# Tuning a nanobody against PAI 1, mutation by mutation

The target is protease synthase and sporulation negative regulatory protein PAI 1 from Bacteroidota, possibly a single domain of it.

Target sequence: MIVSFPHIETKQQITLLCEMASVIWKEAYRDLLSPAQIAYMLDLFFNPSVVDNQISEEHYVYHFITADGITAGFFGVQPRLKENSLFLSKIYLLQKFRGKGLFGQAMHKIIGIARENGLPVIRLQVNKNNTVAINAYIRSGFYIAGSDVFDIGSGYVMDDYIMEYVISR

Starting nanobody (numbered sequentially, as is the target): QVQLAETGGGLVQPGGARTLSCAASESISRSYDLGWYRQAPGKPRELVAEITSYGRTFYGDSLKGRFTISRDNAANTVNLQMNNLAPEDTALYYCNARLLSAYRNVDYWGQGTQVTVSS

A model of the two together, with the target as the first chain:
């Protein structure tokens, strides 16, 4: 299996990213979040104009995850130079591409991005009830560094763990 | 909702020292960057010191190592040690807590504590 991580730059690629996010979220979060909250959050975070602004104004970097030339998912990261960390904002695979080692290969790419930027820590947020994702991060070497409740508007909150990965020498 | 309360201000002699303290109403976690800012009359608010969730510190250009920021997450406090104070350090000093979020960042500000260095 040949895995690659094409950089997401064009409006067509951003549109595909947002369409994939909609498919993935409706499946992955079905038992964790209400349909209304899923719709609210998809519009909040996976609107093409929001993603375009993240890339152009907020220093976000997005990559597709491809397997044998087929787009299997994507990830998004943000270098946070002041905090001396890489924020892992998003990592998602289409259901049919899970359990094939693609998550681990994407994580190796993300660790490489942190090293290339001289960033000693990768940080992410994950809902406390998303045990599948939490376990995947733990297997990748992340640990729970803390927790907080985040108000995301419209009466919704996210009760998240803060997880970290320390880049080894 | 985090509320911040500054203490330690007041009148001080030139060359003197003072410690400002800021107490947070809620637990300060690894999601917060903390800081001190100041505003003299007729001037914009300026950075004095920041300390990140990982303990990295940043200081305003004019402070020349006279000030030291520290944080105590267990006590929910952030402190500013100020040494060798001069009249130009006279200002209203504000505590800041910035919640870093996957969703949106939020800044919380204290009401400020006045430091006046007599000339």
């Amino acid at each position: 299996m040949i895995v690659s991580f094409p950089h997401i730059e064009t409006k067509q690629q951003i549109t595909l990213l947002c369409e994939m996010a909609s498919v993935i979220w409706k499946e992955a979060y079905r038992d964790l979040l209400s349909p209304a909250q899923i719709a609210y959050m998809l519009d909040l975070f996976f609107n093409p104009s929001v993603v375009d602004n993240q890339i152009s104004e907020e220093h976000y970097v997005y990559h597709f995850i491809t397997a044998d030339g087929i787009t299997a998912g994507f990830f998004g990261v943000q270098p946070r130079l002041k905090e001396n960390s890489l924020f892992l904002s998003k990592i998602y695979l289409l259901q049919k591409f899970r359990g094939k080692g693609l998550f681990g290969q994407a994580m190796h790419k993300i660790i490489g991005i942190a090293r290339e930027n001289g960033l000693p820590v990768i940080r992410l947020q994950v809902n406390k009830n998303n045990t599948v994702a939490i376990n995947a991060y733990i297997r990748s070497g992340f640990y729970i560094a803390g927790s907080d409740v985040f108000d995301i508007g419209s009466g919704y909150v996210m009760d998240d763990y803060i997880m970290e990965y320390v880049i080894s020498r | 909702q985090v509320q911040l309360a500054e203490t330690g201000g007041g009148l001080v002699q030139p060359g003197g020292a003072r410690t400002l303290s800021c107490a947070a109403s809620e637990s300060i976690s690894r999601s917060y960057d903390l800081g001190w800012y100041r505003q003299a009359p007729g001037k914009p608010r300026e950075l004095v010191a920041e300390i990140t969730s990982y303990g990295r510190t940043f200081y305003g250009d004019s402070l020349k190592g006279r000030f030291t920021i520290s944080r105590d997450n267990a006590a929910n406090t952030v402190n500013l040690q100020m040494n060798n104070l001069a009249p130009e350090d006279t200002a209203l000093y504000y505590c800041n807590a910035r919640l870093l979020s996957a969703y949106r960042n939020v800044d919380y500000w204290g009401q400020g504590t006045q430091v006046t260095v007599s000339s």

All structures and outcomes below are computed predictions, and none comes from an experiment.

## Design 1: S29G

The nanobody's S29, in CDR1, hydrogen bonds to target D148. Against the target, the S29G variant is predicted to perform worse than the starting design, which remains the current lead.

The model cannot place this variant reliably. Glycine removes the hydroxyl and makes the backbone more flexible, so the cost could come from a looser CDR1 as well as from the missing bond.

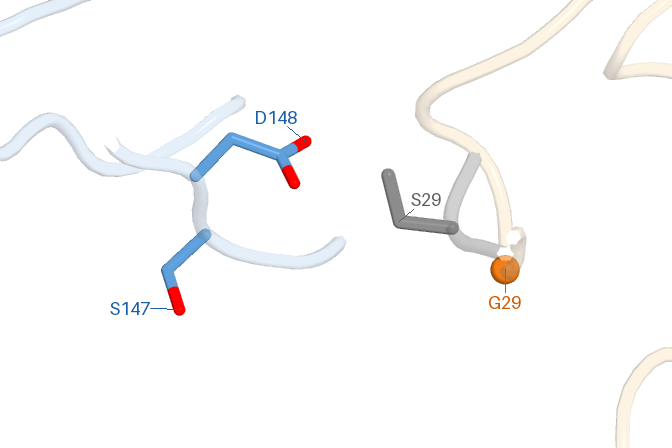
S29G near target S147 and D148, with the variant laid onto the earlier pose, the old side chain in gray, the new one in orange and target residues in blue. The close-ups each come from a single predicted structure, whose polar contacts are dashed; the text goes by what most predictions agree on, which may be fewer bonds.

## Design 2: Y103F

In CDR3, the nanobody's Y103 rests against target M41, F45, F150, I152, M158 and D160, and hydrogen bonds to D160. The predicted effect of Y103F on binding is strongly unfavorable, so we keep the tyrosine.

No dependable pose emerges. Phenylalanine keeps the ring and lacks only the hydroxyl, which suggests that this mostly hydrophobic pocket also needs a partner for the D160 carboxylate.

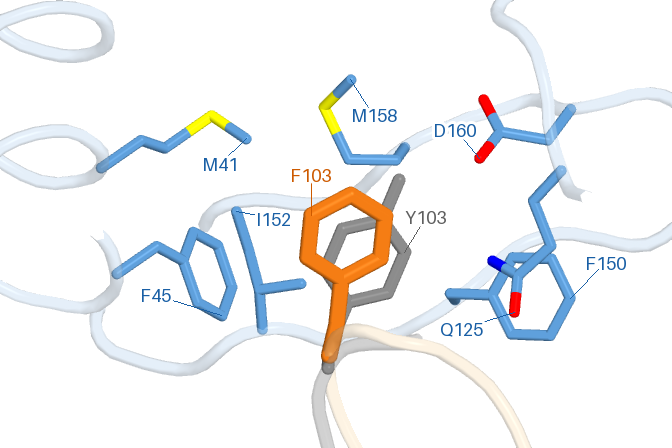
Y103F among target M41, F45, F150, I152, M158 and D160.

## Design 3: S31H

Back in CDR1, the nanobody's S31 also hydrogen bonds to target D148. S31H is expected to leave the binder less able to bind the target, and it is dropped.

The variant's position on the target is uncertain. Histidine can donate a hydrogen bond, but its ring is much bigger than a serine side chain and may not fit at the distance D148 requires.

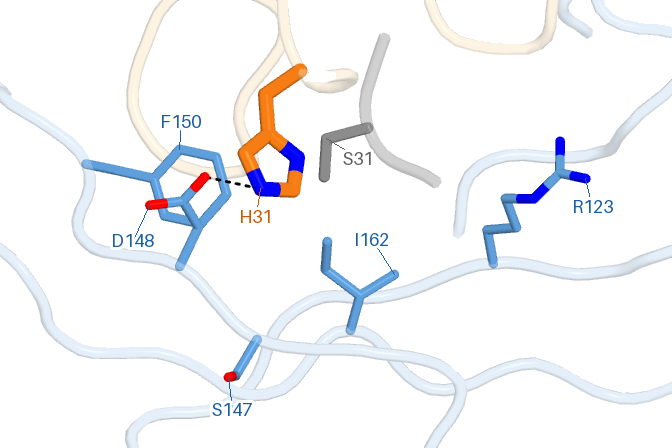
S31H with target R123, D148 and F150.

## Design 4: A102N

The nanobody's A102, in CDR3, touches target F87 and Q125, and its backbone hydrogen bonds to Q125. What A102N does, basically, is boost predicted binding, making this the current lead.

N102 keeps the F87 contact and the backbone bond to Q125. It also reaches target S89, hydrogen bonding to both its side chain and its backbone. The likely explanation is that alanine leaves room along this strand, which a longer side chain can use.

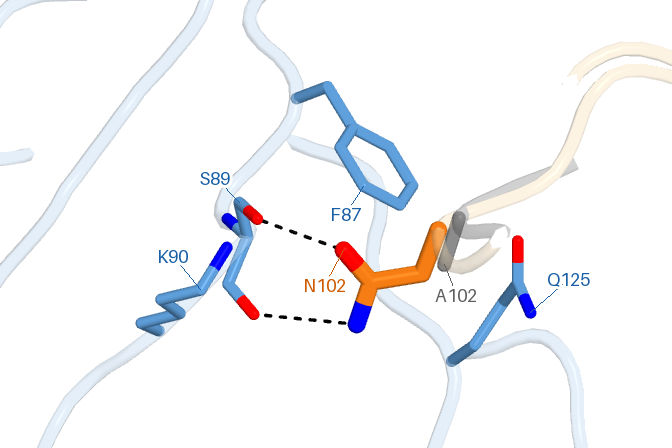
A102N beside target F87, S89 and Q125.

## Design 5: S101Y

Next door, the nanobody's S101 lies against target F150. The modeled complex suggests that S101Y greatly loosens binding compared with the current lead, so serine stays.

An aromatic ring beside F150 sounds reasonable, but the model finds no convincing arrangement for it. Binder L99 and Y103 already touch that same phenylalanine, and another large side chain may crowd them.

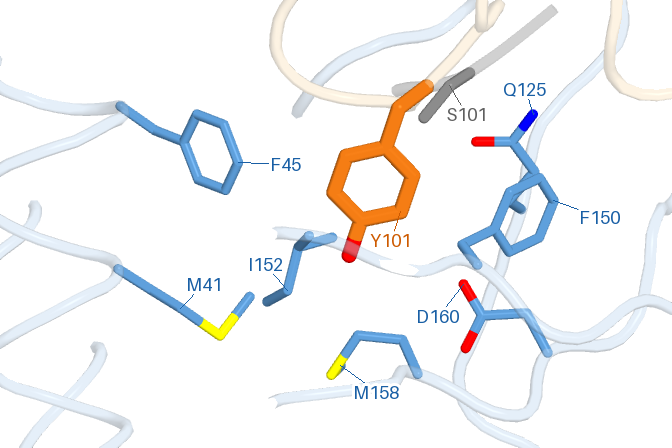
S101Y with target F45, F150, I152 and neighboring residues.

## Design 6: R30F

The nanobody's R30, in CDR1, forms a salt bridge with target E164, touches A145 and hydrogen bonds through its backbone to R123. R30F comes out as favorable for predicted binding and becomes the current lead.

F30 keeps the backbone bond and lies across target A145 and G146. Such small residues leave a strand surface exposed, and covering it with a flat ring plausibly outweighs the lost salt bridge. Binder S29 also loses its bond to D148 here, so that bond is evidently dispensable in this background.

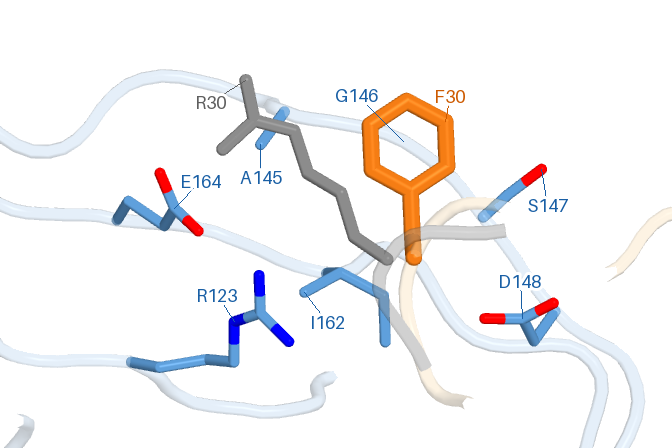
R30F near target R123, A145, G146 and E164.

## Design 7: R98E

The nanobody's R98, in CDR3, has no consistent contact with the target. The R98E variant is predicted to perform on par with the current lead, and it is not carried forward.

E98 makes no lasting contact either. The charge reversal probably matters little because neither side chain engages the target.

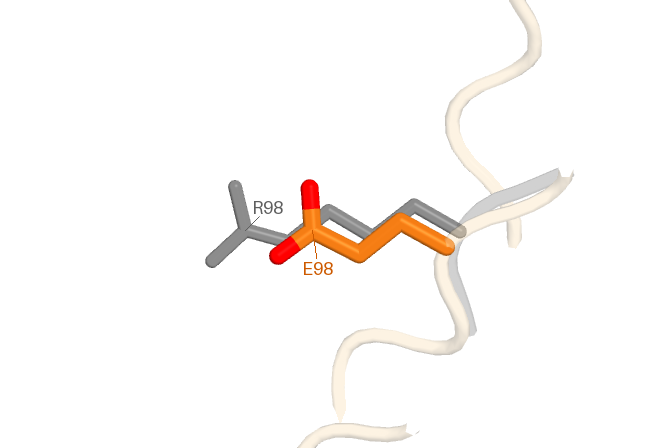
R98E, with no target residue close enough to be drawn.

## Design 8: Y32R, S53A and R56I

The nanobody's Y32, in CDR1, has no stable target contact. In CDR2, S53 hydrogen bonds to target R123, while R56 hydrogen bonds to the backbone of L81 and K82 and touches N84. The computed verdict on Y32R, S53A and R56I together is strongly unfavorable, and none is kept.

There is no trustworthy pose to inspect. Isoleucine cannot replace the arginine's bonds to the target backbone, which makes R56I a suspect. Alanine also removes a hydroxyl and Y32R could disturb CDR1, so we cannot blame any single mutation.

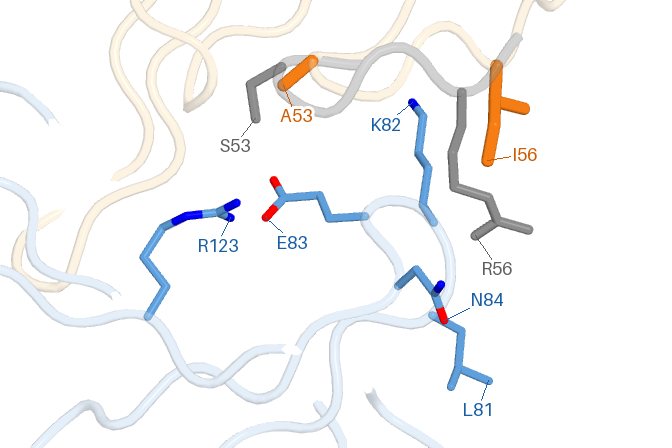
R56I and S53A with target L81, K82, N84 and R123.

## Design 9: D33S, L99I and Y103R

The nanobody's D33, in CDR1, sits near the like-charged target E83. L99, in CDR3, touches F150, and Y103 fills the pocket by D160. Combining D33S, L99I and Y103R is expected to leave the binder far less able to bind, so the current lead stands.

The model does not settle on a complex. Arginine could in principle pair with D160, but it would put a charge among hydrophobic residues and give up the ring. That fits the sensitivity seen with Y103F, although the other mutations may contribute. Any benefit from removing the D33 charge stays hidden.

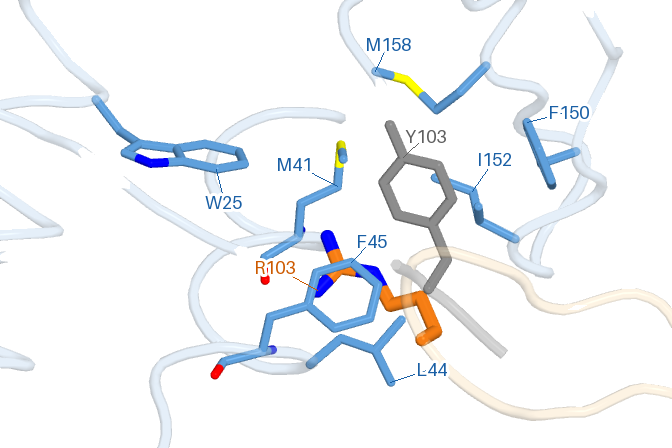
Y103R among target M41, F45, F150, I152 and M158, with the variant laid onto the earlier pose.

## Design 10: S31T, L99I and S101D

In the current lead, binder S31 hydrogen bonds to target D148 through both side chain and backbone. S31, L99 and S101 all touch target F150. Together, S31T, L99I and S101D sharply reduce predicted binding, and all are discarded.

With the pose unresolved, the reasons are tentative. Threonine and isoleucine branch close to the backbone, and aspartate brings a negative charge up to an aromatic face. The surroundings of F150 may be too snug for these changes, whose individual effects are unknown.

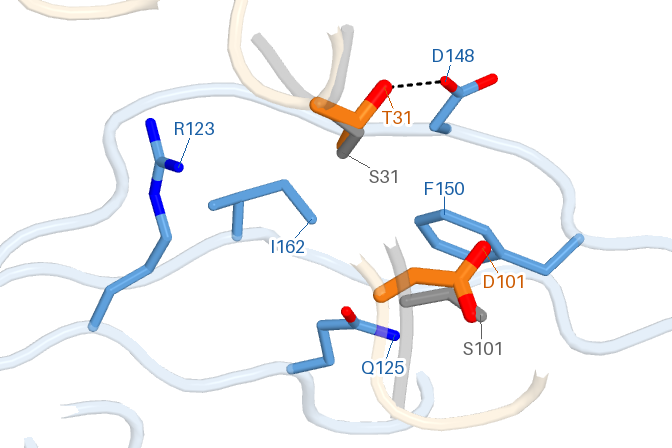
S31T and S101D around target R123, D148 and F150.

## Design 11: S53L

The nanobody's S53 hydrogen bonds to target R123 from CDR2. The modeled complex suggests that S53L tightens binding by a large margin, and it takes over as the current lead.

L53 now leans against R123, while binder Y54 stops nestling against S85, V121 and R123. Arginine has a hydrocarbon stem and a flat head, so leucine may cover it more usefully than serine bonds to it. Still, the contacts alone do not explain a gain this large.

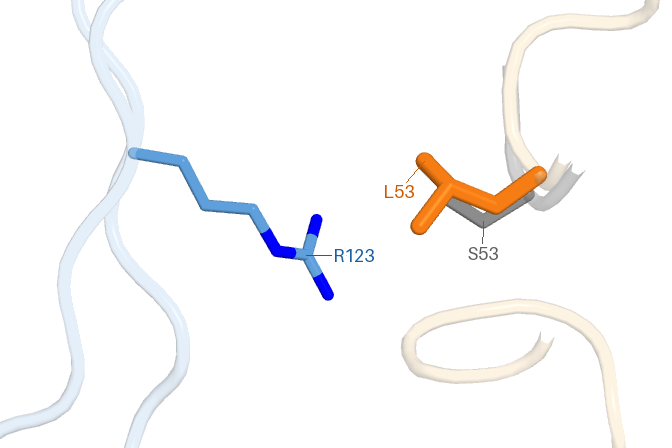
S53L beside target R123.

## Design 12: R98E

In the current lead, binder R98 lies close to target K82, another positive charge. In this setting R98E is neutral for predicted binding, so arginine stays.

E98 forms a salt bridge with K82, as does binder D33, while Y54 loses its hydrogen bond to R123. These changes may cancel, or the salt bridges may be worth little if they are exposed to water. A better-looking charge pair does not guarantee a better design.

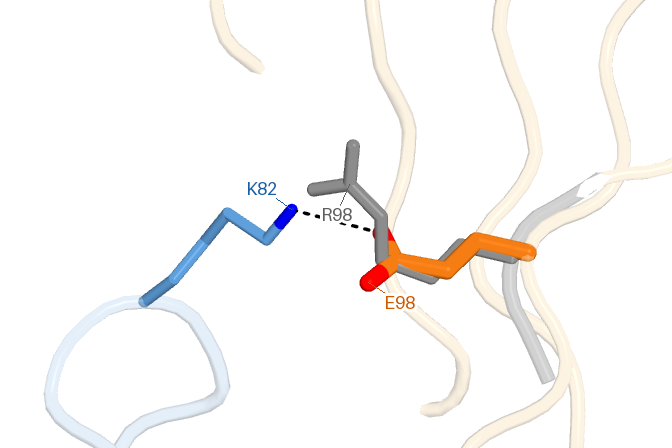
R98E beside target K82.

## Design 13: N102S

The nanobody's N102 touches target F87, hydrogen bonds to S89 and holds Q125 through its backbone. The N102S variant is predicted to perform worse than the current lead and is set aside.

S102 keeps the F87 contact and the backbone bond, and adds a side-chain bond to Q125, but it no longer reaches S89. Binder Y54 also loses its bond to R123. As with alanine, the side chain is probably too short to use the available space.

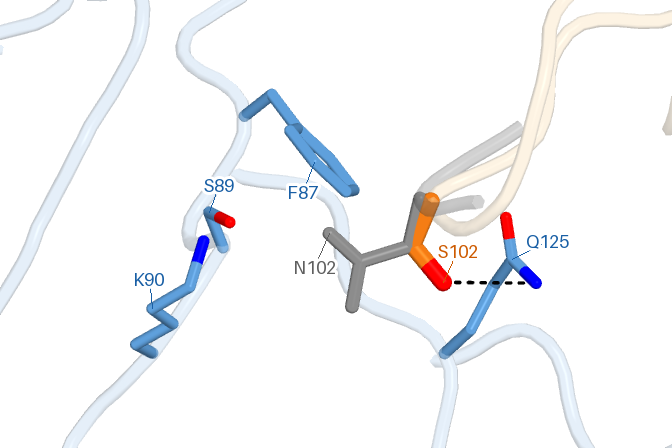
N102S with target F87, S89 and Q125.

## Design 14: E50N, N102I and N105D

The nanobody's E50, in CDR2, forms a salt bridge with target K82. In CDR3, N102 contacts F87, S89 and Q125, while N105 has no regular partner. The predicted effect of E50N, N102I and N105D together is favorable, and the set becomes the current lead.

N50 touches and hydrogen bonds to K82, and D105 makes a salt bridge with target R80. I102 fits against S89 and Q125, keeping the backbone bond to Q125 but giving up the hydrogen bonds to S89. Elsewhere, binder S31 gains a bond to R123 and L100 reaches F87. Binder L53 and Y54 lose their R123 contacts, and R56 leaves N84.

The new salt bridge may help, but no mutation can take the credit alone. Isoleucine's presence in an improved design hints that reaching S89 matters more at position 102 than being polar.

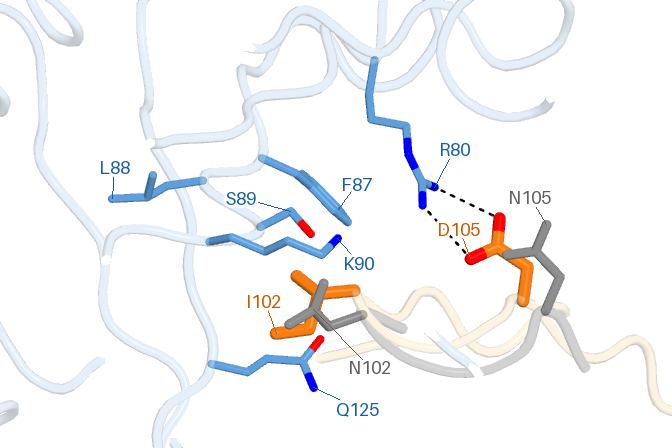
N102I and N105D with target R80, F87, S89 and Q125.

## Design 15: L100N

The nanobody's L100, in CDR3, sits against target E83 and F87. L100N is expected to leave the binder far less able to bind the target, and leucine is retained.

The model gives no reliable placement. Asparagine is similar in size but polar, so it probably makes a poor cover for the F87 ring and the hydrocarbon part of E83.

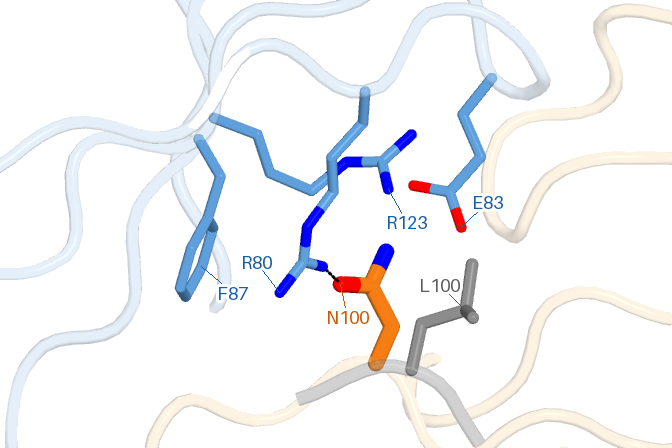
L100N near target R80, E83, F87 and R123.

## The best design overall

Design 14 comes out on top, carrying R30F, E50N, S53L, A102I and N105D relative to the start. It is predicted to bind far better than the starting nanobody, and its interface is modeled with confidence.

Final sequence: QVQLAETGGGLVQPGGARTLSCAASESISFSYDLGWYRQAPGKPRELVANITLYGRTFYGDSLKGRFTISRDNAANTVNLQMNNLAPEDTALYYCNARLLSIYRDVDYWGQGTQVTVSS

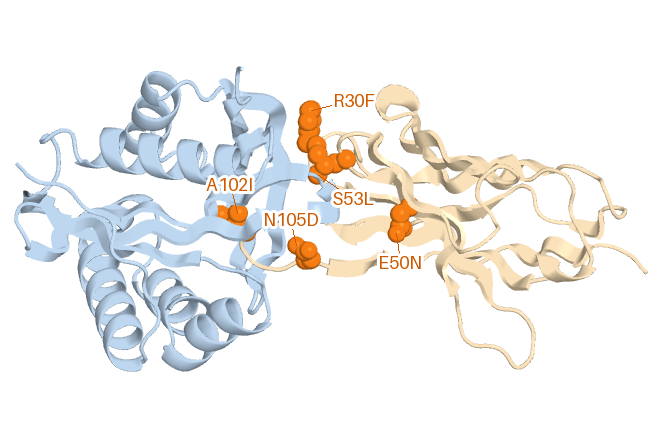
The whole final complex, with the target in pale blue, the binder in pale orange and side chains that differ from the start as orange spheres.

## What this target wants from a binder

The predictions favor a CDR3 anchored by Y103, with its ring among target F45, F150, I152 and M158 and its hydroxyl on D160. Around it, they favor a hydrophobic L100 against F87, a small S101 beside F150, and a side chain at 102 long enough to reach S89, with its backbone bonded to Q125. The best design also keeps L99 on F150 and pairs D105 with R80, though neither position was tested alone.

In CDR1, the predictions favor a phenylalanine at 30 over target A145 and G146, and a small serine at 31 for D148. In CDR2, they strongly prefer leucine to serine at 53, although its R123 contact does not persist. The rest of that loop meets the target through N50, T52 and F58 at K82, Y54 at E83 and E164, and R56 at the L81 and K82 backbone.

The changes to avoid, going by these models, are removing the Y103 hydroxyl, making position 100 polar, putting bulky rings at 31 or 101, shortening 102 and placing glycine at 29. Salt bridges deserve no automatic preference: the best design gives up those at 30 and 50, and adding one at 98 brings no predicted gain.